Designing a minibinder for a peptidase M23 domain-containing protein

The target is a peptidase M23 domain-containing protein from Nitrospirota.

Target sequence: MLARVRSEKVMYVKAVEELEKSAQRIEGLIREFEARRKASASARTAPAGEGLARLKGRLGWPTEGDVVALFGRQKHPKFETYVQRKGIEIRAGHGTVIRSVSDGVVAFADWMRGYGLLAIVDHGEGFFSLYAHASKLLVGVGDSVRGHQPIGEIGDTGLTGESTLYFELRQGGEALDPLAWLVRRR

Starting binder sequence: NEKKEAFKEFLKEMKKDFEKFMEFVKEMDDADEVELEVVSFLVFQKDYIFQQFMESGKEPDEETVEYLAEALKQFEEFRDALREFLKEKKARQ

The predicted pose of the binder on its target:
């Protein structure tokens, strides 16, 4: 019993440390894609396309379901505890389709500790979207995707083991509140 | 040390929060609303636990590791209790 408990403790601590490394890895990937796009834009005079910025407040949802975790500094409505989040979580059934929120190119599509099965889509103009906790990905790195195209299925591969999509939206490495971008549901 | 006492208080508060939350959901009628509240609570509690321990140090000592493991064990016990309650709630509908 004690040996098993000690082994489980080591596993949990290592998982926490890997979460910090995963967050740093995502930050690094975004910086690298920004640097590559900036260098490419320098070499070519490409017109600005219709940008994701025009879709603020009108972006299509990445999946169906109910929001169960909000972006930013959140106080629990009944307790004196706070969390800080870079994205939202959406509760839906296991296997529910995940869709890209806009046109883009897949920048990452693999397992990442703390995030489970993760896809990252580069939408241009510094915008990236992250889709985690998937049970399955339907796309790979380098694939072009259209808005609303299926890119994966909701799973329970995140740390809670609940069936949710973890979703982030970022610009220039800065996390944005997805609910300020997604079309209102009423 | 000060970190050790903070972790003890954190564990006490986890238990109080769970008991308060259980009383809250016992008074709700709609099983679908109960389910969303339970999932939201579990996600919040897990995020809170990990944030507390990530903020406490870069290289945790053995005592910190023990408190983290106890916090996660309590979380799993609370999760299992809430999932069982939810099953019973859905069965009565």
């Amino acid at each position: 019993m004690l040996a098993r408990v000690r082994s489980e403790k080591v596993m949990y601590v290592k998982a926490v440390e890997e979460l910090e490394k995963s967050a740093q890895r995502i930050e690094g990937l975004i910086r690298e894609f920004e640097a590559r796009r900036k260098a490419s834009a320098s070499a070519r005079t490409a017109p600005a396309g219709e940008g994701l910025a025009r879709l603020k407040g009108r972006l299509g949802w990445p999946t169906e379901g109910d929001v169960v975790a909000l972006f930013g500094r959140q106080k629990h409505p009944k307790f004196e505890t706070y969390v800080q989040r870079k994205g939202i979580e959406i509760r839906a059934g296991h296997g529910t389709v995940i869709r890209s929120v806009s046109d883009g190119v897949v920048a990452f599509a693999d397992w990442m500790r703390g995030y489970g099965l993760l896809a990252i889509v580069d939408h241009g103009e510094g915008f990236f979207s992250l889709y985690a906790h998937a049970s399955k990905l339907l796309v790979g790195v380098g694939d072009s995707v259209r808005g609303h195209q299926p890119i994966g299925e909701i799973g329970d591969t995140g740390l809670t083991g609940e069936s949710t999509l973890y979703f982030e939206l970022r610009q220039g490495g800065e996390a944005l509140d997805p609910l300020a971008w997604l079309v209102r549901r009423r | 040390n000060e970190k050790k006492e903070a972790f003890k208080e954190f564990l006490k508060e986890m238990k109080k929060d769970f008991e308060k939350f259980m009383e809250f959901v016992k008074e709700m009628d709609d099983a679908d609303e109960v389910e969303l509240e339970v999932v939201s609570f579990l996600v919040f509690q897990k995020d809170y636990i990990f944030q507390q321990f990530m903020e406490s140090g870069k290289e945790p000592d053995e005592e910190t590791v023990e408190y983290l493991a106890e916090a996660l064990k309590q979380f799993e016990e609370f999760r299992d209790a809430l999932r069982e309650f939810l099953k019973e709630k859905k069965a009565r509908q």

Every structure and outcome here is a computed prediction, and none has been measured.

1. What is Val43Ile/Phe50Met predicted to do to the starting design's binding? It strengthens predicted binding. Both changes lie in the binder's second helix. Ile43 rests against target Glu89 as valine does, with an extra carbon. Phe50 meets target Val16, Leu19 and Leu159, while Met50 keeps only Leu19. Isoleucine may fill its space better, or flexible methionine may fit more easily than a ring, but neither is tested alone. This variant becomes the running best.

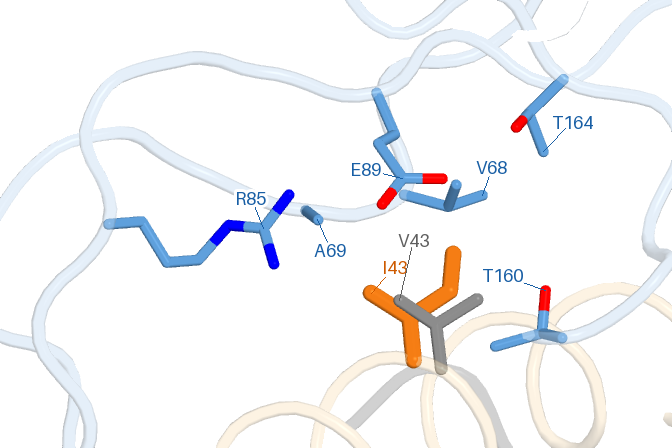
Val43Ile, with the old side chain gray, the new one orange and target residues, including Val68 and Glu89, blue. These views use one predicted model apiece and draw its polar contacts as dashes; the description keeps to bonds found in a majority of the models.

2. Assume Ile43Val/Arg83Ile is introduced into the running best. Is binding predicted to drop? Yes, sharply, and no reliable binding position emerges. Arg83, in the binder's third helix, forms a salt bridge with target Glu162 and hydrogen bonds to the backbone of Thr160 and Gly161. An isoleucine side chain can do neither. Since the starting design docks with Val43, losing arginine is the likelier cause. Neither change is kept.

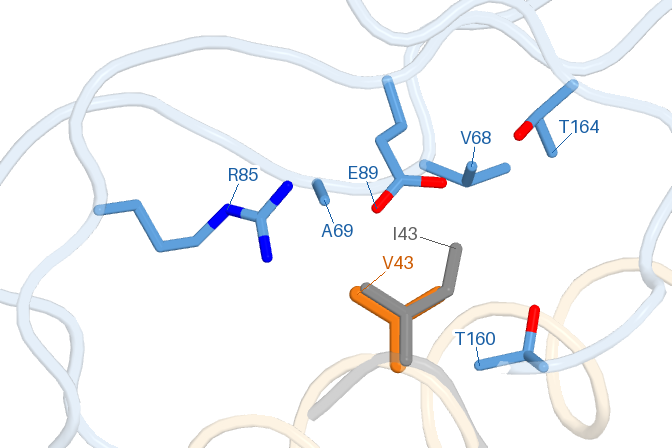
Ile43Val laid onto the earlier design's pose, near target Val68, Arg85 and Glu89.

3. For Leu42Glu/Ile43Arg, which way does predicted binding move? Steeply downward, leaving the binder's placement uncertain. Binder Leu42 lies against target Glu162, so a glutamate here could be repelled. Arginine in place of Ile43 might seem a good partner for target Glu89, but it is much longer, and the target's positive Arg85 is also nearby. The running best stands.

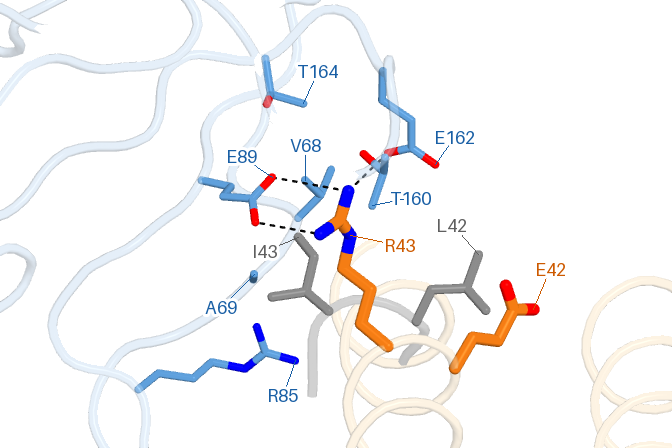
Leu42Glu/Ile43Arg with target residues including Arg85, Glu89 and Glu162.

4. If we introduce Phe44Leu/Asp47Glu, should we expect the binder to improve? No, expect a large decline, with no trustworthy complex. The binder's Phe44 ring nestles among target Gln74, Lys75, His76, Thr81, Tyr82 and Val83, while its Asp47 pairs with target Arg85. Leucine probably covers less of that patch, and glutamate may carry the charge too far for the salt bridge. Both are discarded.

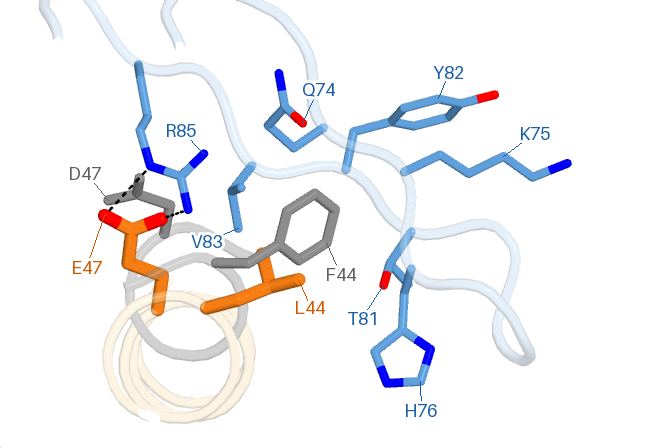
Phe44Leu/Asp47Glu beside target His76, Thr81, Val83 and Arg85.

5. Is Phe24Tyr/Phe44Ile predicted to be a help, a hindrance or neither? A hindrance. Ile44 gives up the ring's broad contacts and only grazes target Arg85. In the first helix, Tyr24 lacks the contact Phe24 makes with target Lys78. The binder shifts: its Asp17, Lys20 and Phe41 leave target Phe79, and its Glu9 arrives there. Together with round 4, this suggests that position 44 needs its ring, though neither round isolates it. The pair is dropped.

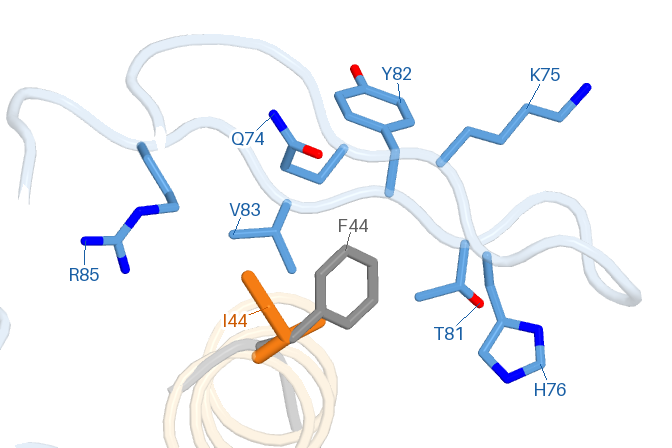
Phe44Ile with target His76, Thr81, Tyr82, Val83 and Arg85.

6. What does Glu35Val/Glu76Arg do to modelled binding? It weakens it greatly, and the binder finds no convincing position. Binder Glu35, in the second helix, forms a salt bridge with target Arg91, which valine cannot do. Binder Glu76, in the third, hydrogen-bonds to target Tyr12, and arginine replaces its acceptor with a longer, positive donor. Either loss could be responsible, and both glutamates stay.

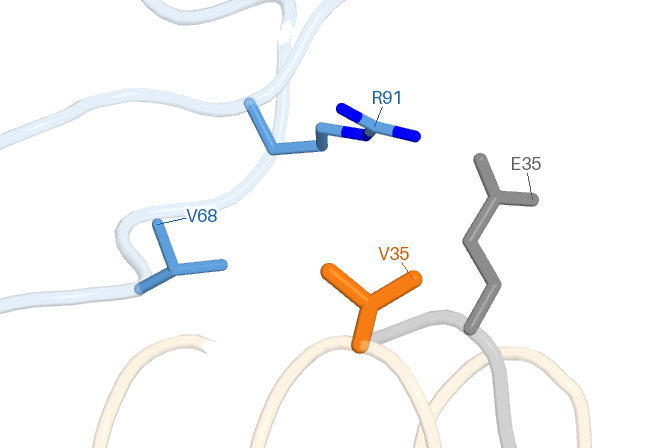
Glu35Val laid onto the earlier design's pose, with target Val68 and Arg91.

7. Suppose we make Pro60Ile/Glu76Asp. Is binding predicted to drop? Yes, a long way, with no dependable docking. Pro60 sits in a binder loop against target Glu20, and isoleucine may loosen that loop. Asp76 keeps the negative charge but is a carbon shorter, perhaps too short to reach the hydroxyl of target Tyr12. The running best is unchanged.

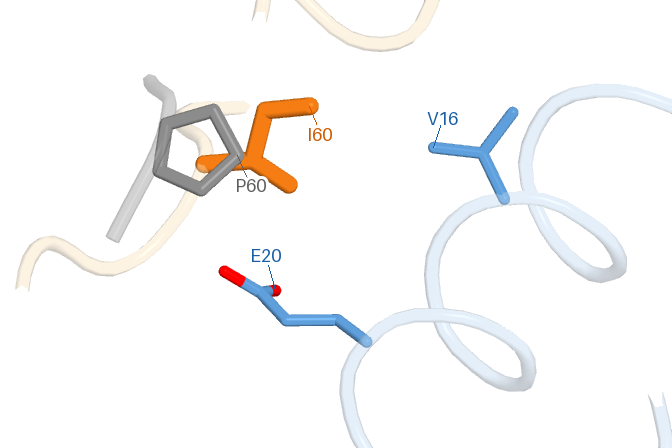
Pro60Ile laid onto the earlier design's pose, with target Val16 and Glu20.

8. In which direction does Ile43Val/Leu68Ile take predicted binding? Far downward, and the complex becomes uncertain. Valine trims the side chain facing target Glu89, though the starting design tolerates it. Leu68, in the binder's third helix, touches target Val16. Isoleucine is the same size but branches closer to the backbone, which may disturb the helix or its fit. Neither change carries forward.

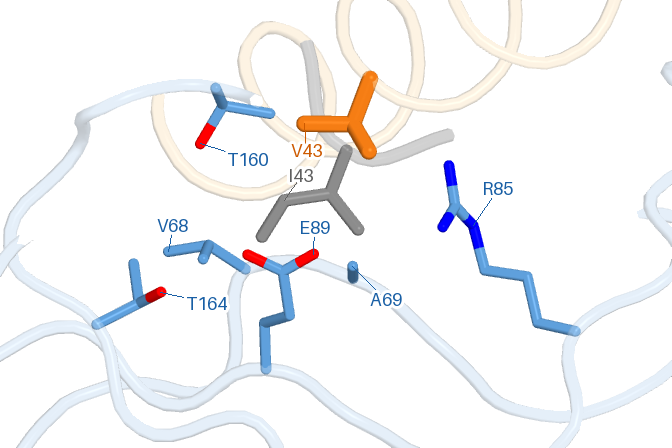
Ile43Val among target Val68, Ala69, Glu89 and Thr164.

9. Should we expect Val39Ile/Lys46Ile to improve the binder? No, expect a severe decline, without a credible docked arrangement. Binder Val39 sits among target Val68, Arg91 and Glu162, where an extra carbon may crowd it. Binder Lys46 lies along target Leu159 and Thr160, and isoleucine lacks both its reach and its charge, which may suit the acidic surroundings. Both changes are set aside.

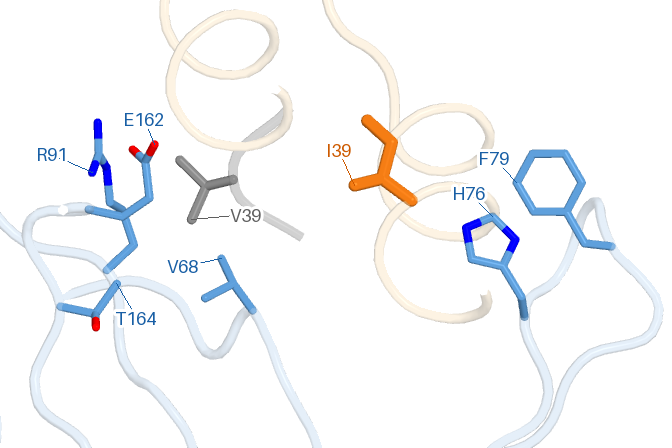
Val39Ile laid onto the earlier design's pose, near target Val68, Arg91 and Glu162.

10. What is the predicted verdict on Glu35Trp/Arg83Thr: help, hindrance or neither? A major hindrance, with no settled placement. Tryptophan cannot replace the salt bridge to target Arg91, nor threonine the one to target Glu162. Threonine is probably also too short to reach the target backbone at Thr160 and Gly161. The running best keeps both charged residues.

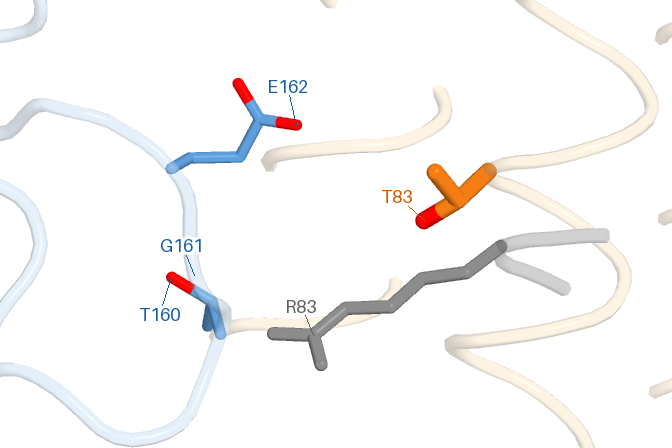
Arg83Thr with target Thr160, Gly161 and Glu162.

11. What is Ile43Phe/Ala69Asp expected to do to binding? It is expected to weaken it drastically, and no reliable complex forms. Phenylalanine may be too bulky for the space beside target Glu89. Ala69, in the binder's third helix, tucks against target Tyr12 and Val13, where aspartate would press a charge onto a largely nonpolar surface. Either could explain the fall, and neither is kept.

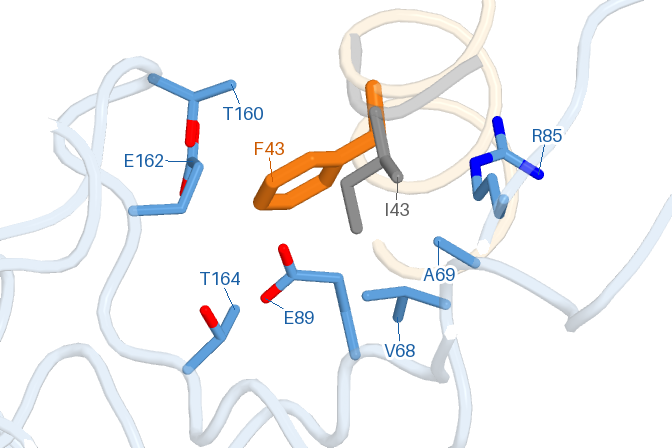
Ile43Phe among target Val68, Arg85, Glu89 and Thr160.

12. Assume Lys46Glu/Arg83Tyr is introduced. Is binding predicted to drop? Yes, heavily, and the binder cannot be placed with confidence. Both original residues touch the target loop running from Leu159 to Glu162. The changes remove their positive charges and add a negative one near target Glu89 and Glu162. Repulsion and the lost arginine salt bridge are plausible causes. The pair is rejected.

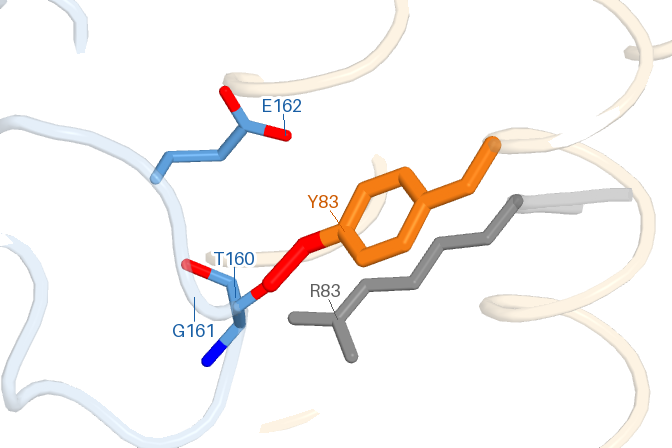
Arg83Tyr with target Thr160, Gly161 and Glu162.

13. For Gln45Met/Phe75Val, which way does predicted binding move? Neither way to any real degree. Binder position 45 only brushes target Phe79 with either side chain, and Val75 loses the faint contact Phe75 has with target Thr160. Elsewhere, binder Arg79 gains bonds to target Gly161 and Glu162, while packing against target Lys75, Phe79 and Arg91 thins. These effects may cancel, and the running best stays as it is.

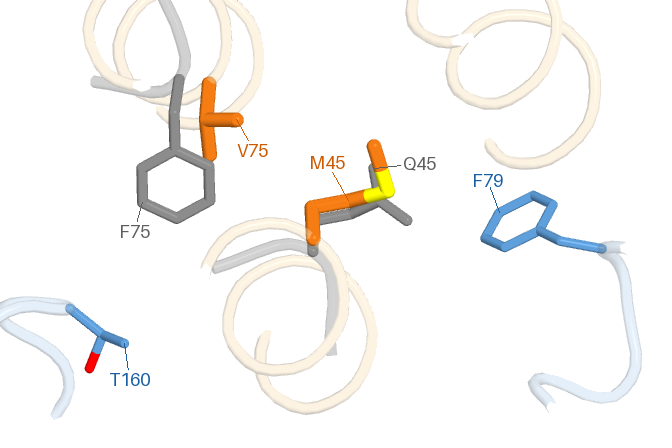
Gln45Met/Phe75Val with target Phe79 and Thr160.

14. If we introduce Phe24Tyr/Phe53Ile, should we expect an improvement? Yes, expect a large one. Phe53, in the binder's second helix, has no consistent target contact, whereas Ile53 settles against Val16, Leu19 and Glu20 of the target helix. Tyr24 keeps the contact with target Lys78. Binder Lys46 also gains a salt bridge to target Glu89, although binder Leu36 pulls away from target Asp66 and Arg91. The compact isoleucine seems the likelier contributor, but it is not tested alone. Both changes enter the running best.

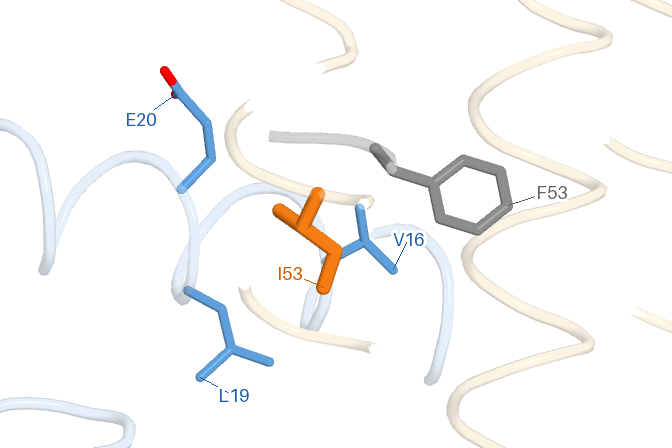
Phe53Ile, with the old binder laid onto the new pose, beside target Val16, Leu19 and Glu20.

15. Is Asp17Met/Gln51Asn a predicted help, a hindrance or neither? A help. In the binder's first helix, Met17 keeps the contact with target Phe79 and adds Thr81, and a nonpolar chain plausibly suits that ring better than a charge. Asn51 retains the hydrogen bond that Gln51 makes to the backbone of target Gln84, loses the one to Tyr82, and leans on Gln84 instead of Val83. Binder Glu13 also gains a hydrogen bond to target Thr81. The credit cannot be divided, and both changes join the running best.

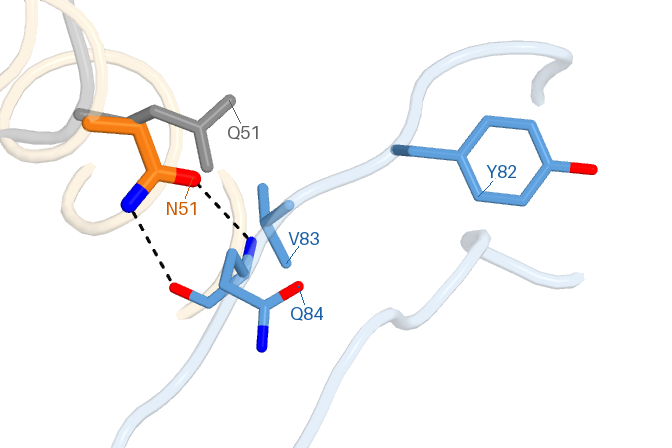
Gln51Asn with target Tyr82, Val83 and Gln84.

16. What does Leu36Arg/Ala69Gly do to predicted binding? Nothing notable. Binder Leu36 now only skims target Val68 and Arg91, and Arg36 merely brushes the latter, so little seems at stake there. Gly69 gives up alanine's snug contact with target Tyr12 and Val13, and binder Ile43 loses target Val68. The contacts do not explain why this costs so little. Neither change is adopted.

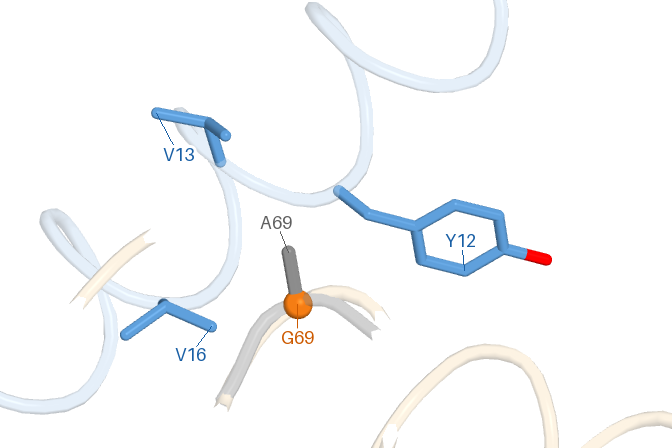
Ala69Gly with target Tyr12, Val13 and Val16.

The best design overall comes from round 15 and carries Asp17Met/Phe24Tyr/Val43Ile/Phe50Met/Gln51Asn/Phe53Ile. It is predicted to bind far better than the starting design, with a confidently modelled interface.

Final binder sequence: NEKKEAFKEFLKEMKKMFEKFMEYVKEMDDADEVELEVVSFLIFQKDYIMNQIMESGKEPDEETVEYLAEALKQFEEFRDALREFLKEKKARQ

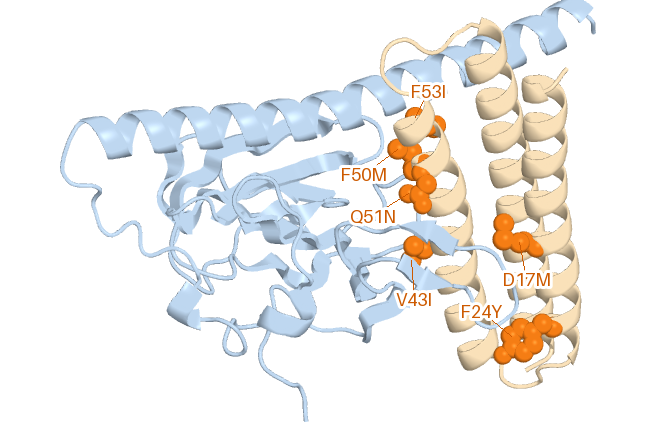
The whole final complex, with the target pale blue, the binder pale orange and side chains that differ from the start as orange spheres.

The predictions favor a binder whose second helix carries the middle of the interface. They point to an aromatic Phe44 against target His76, Thr81 and Val83, with moderately sized nonpolar side chains at binder positions 39, 42 and 43. Along the target helix from Tyr12 to Glu20, they favor the binder's nonpolar Met50, Ile53, Leu68 and Ala69. Binder Met17 covers target Phe79, and binder Asn51 offers an amide to the backbone of target Gln84.

Around this packing, they favor matched polar partners: binder Glu35 with target Arg91, binder Lys46 with target Glu89, binder Asp47 with target Arg85, binder Glu76 with target Tyr12, and binder Arg83 with target Glu162 and the neighboring backbone.

Because every round pairs its changes, these preferences remain inferences. The predictions argue against replacing the binder's Phe44, Glu76 or Arg83, breaking its salt bridges, crowding position 43, or placing acids at 42, 46 or 69.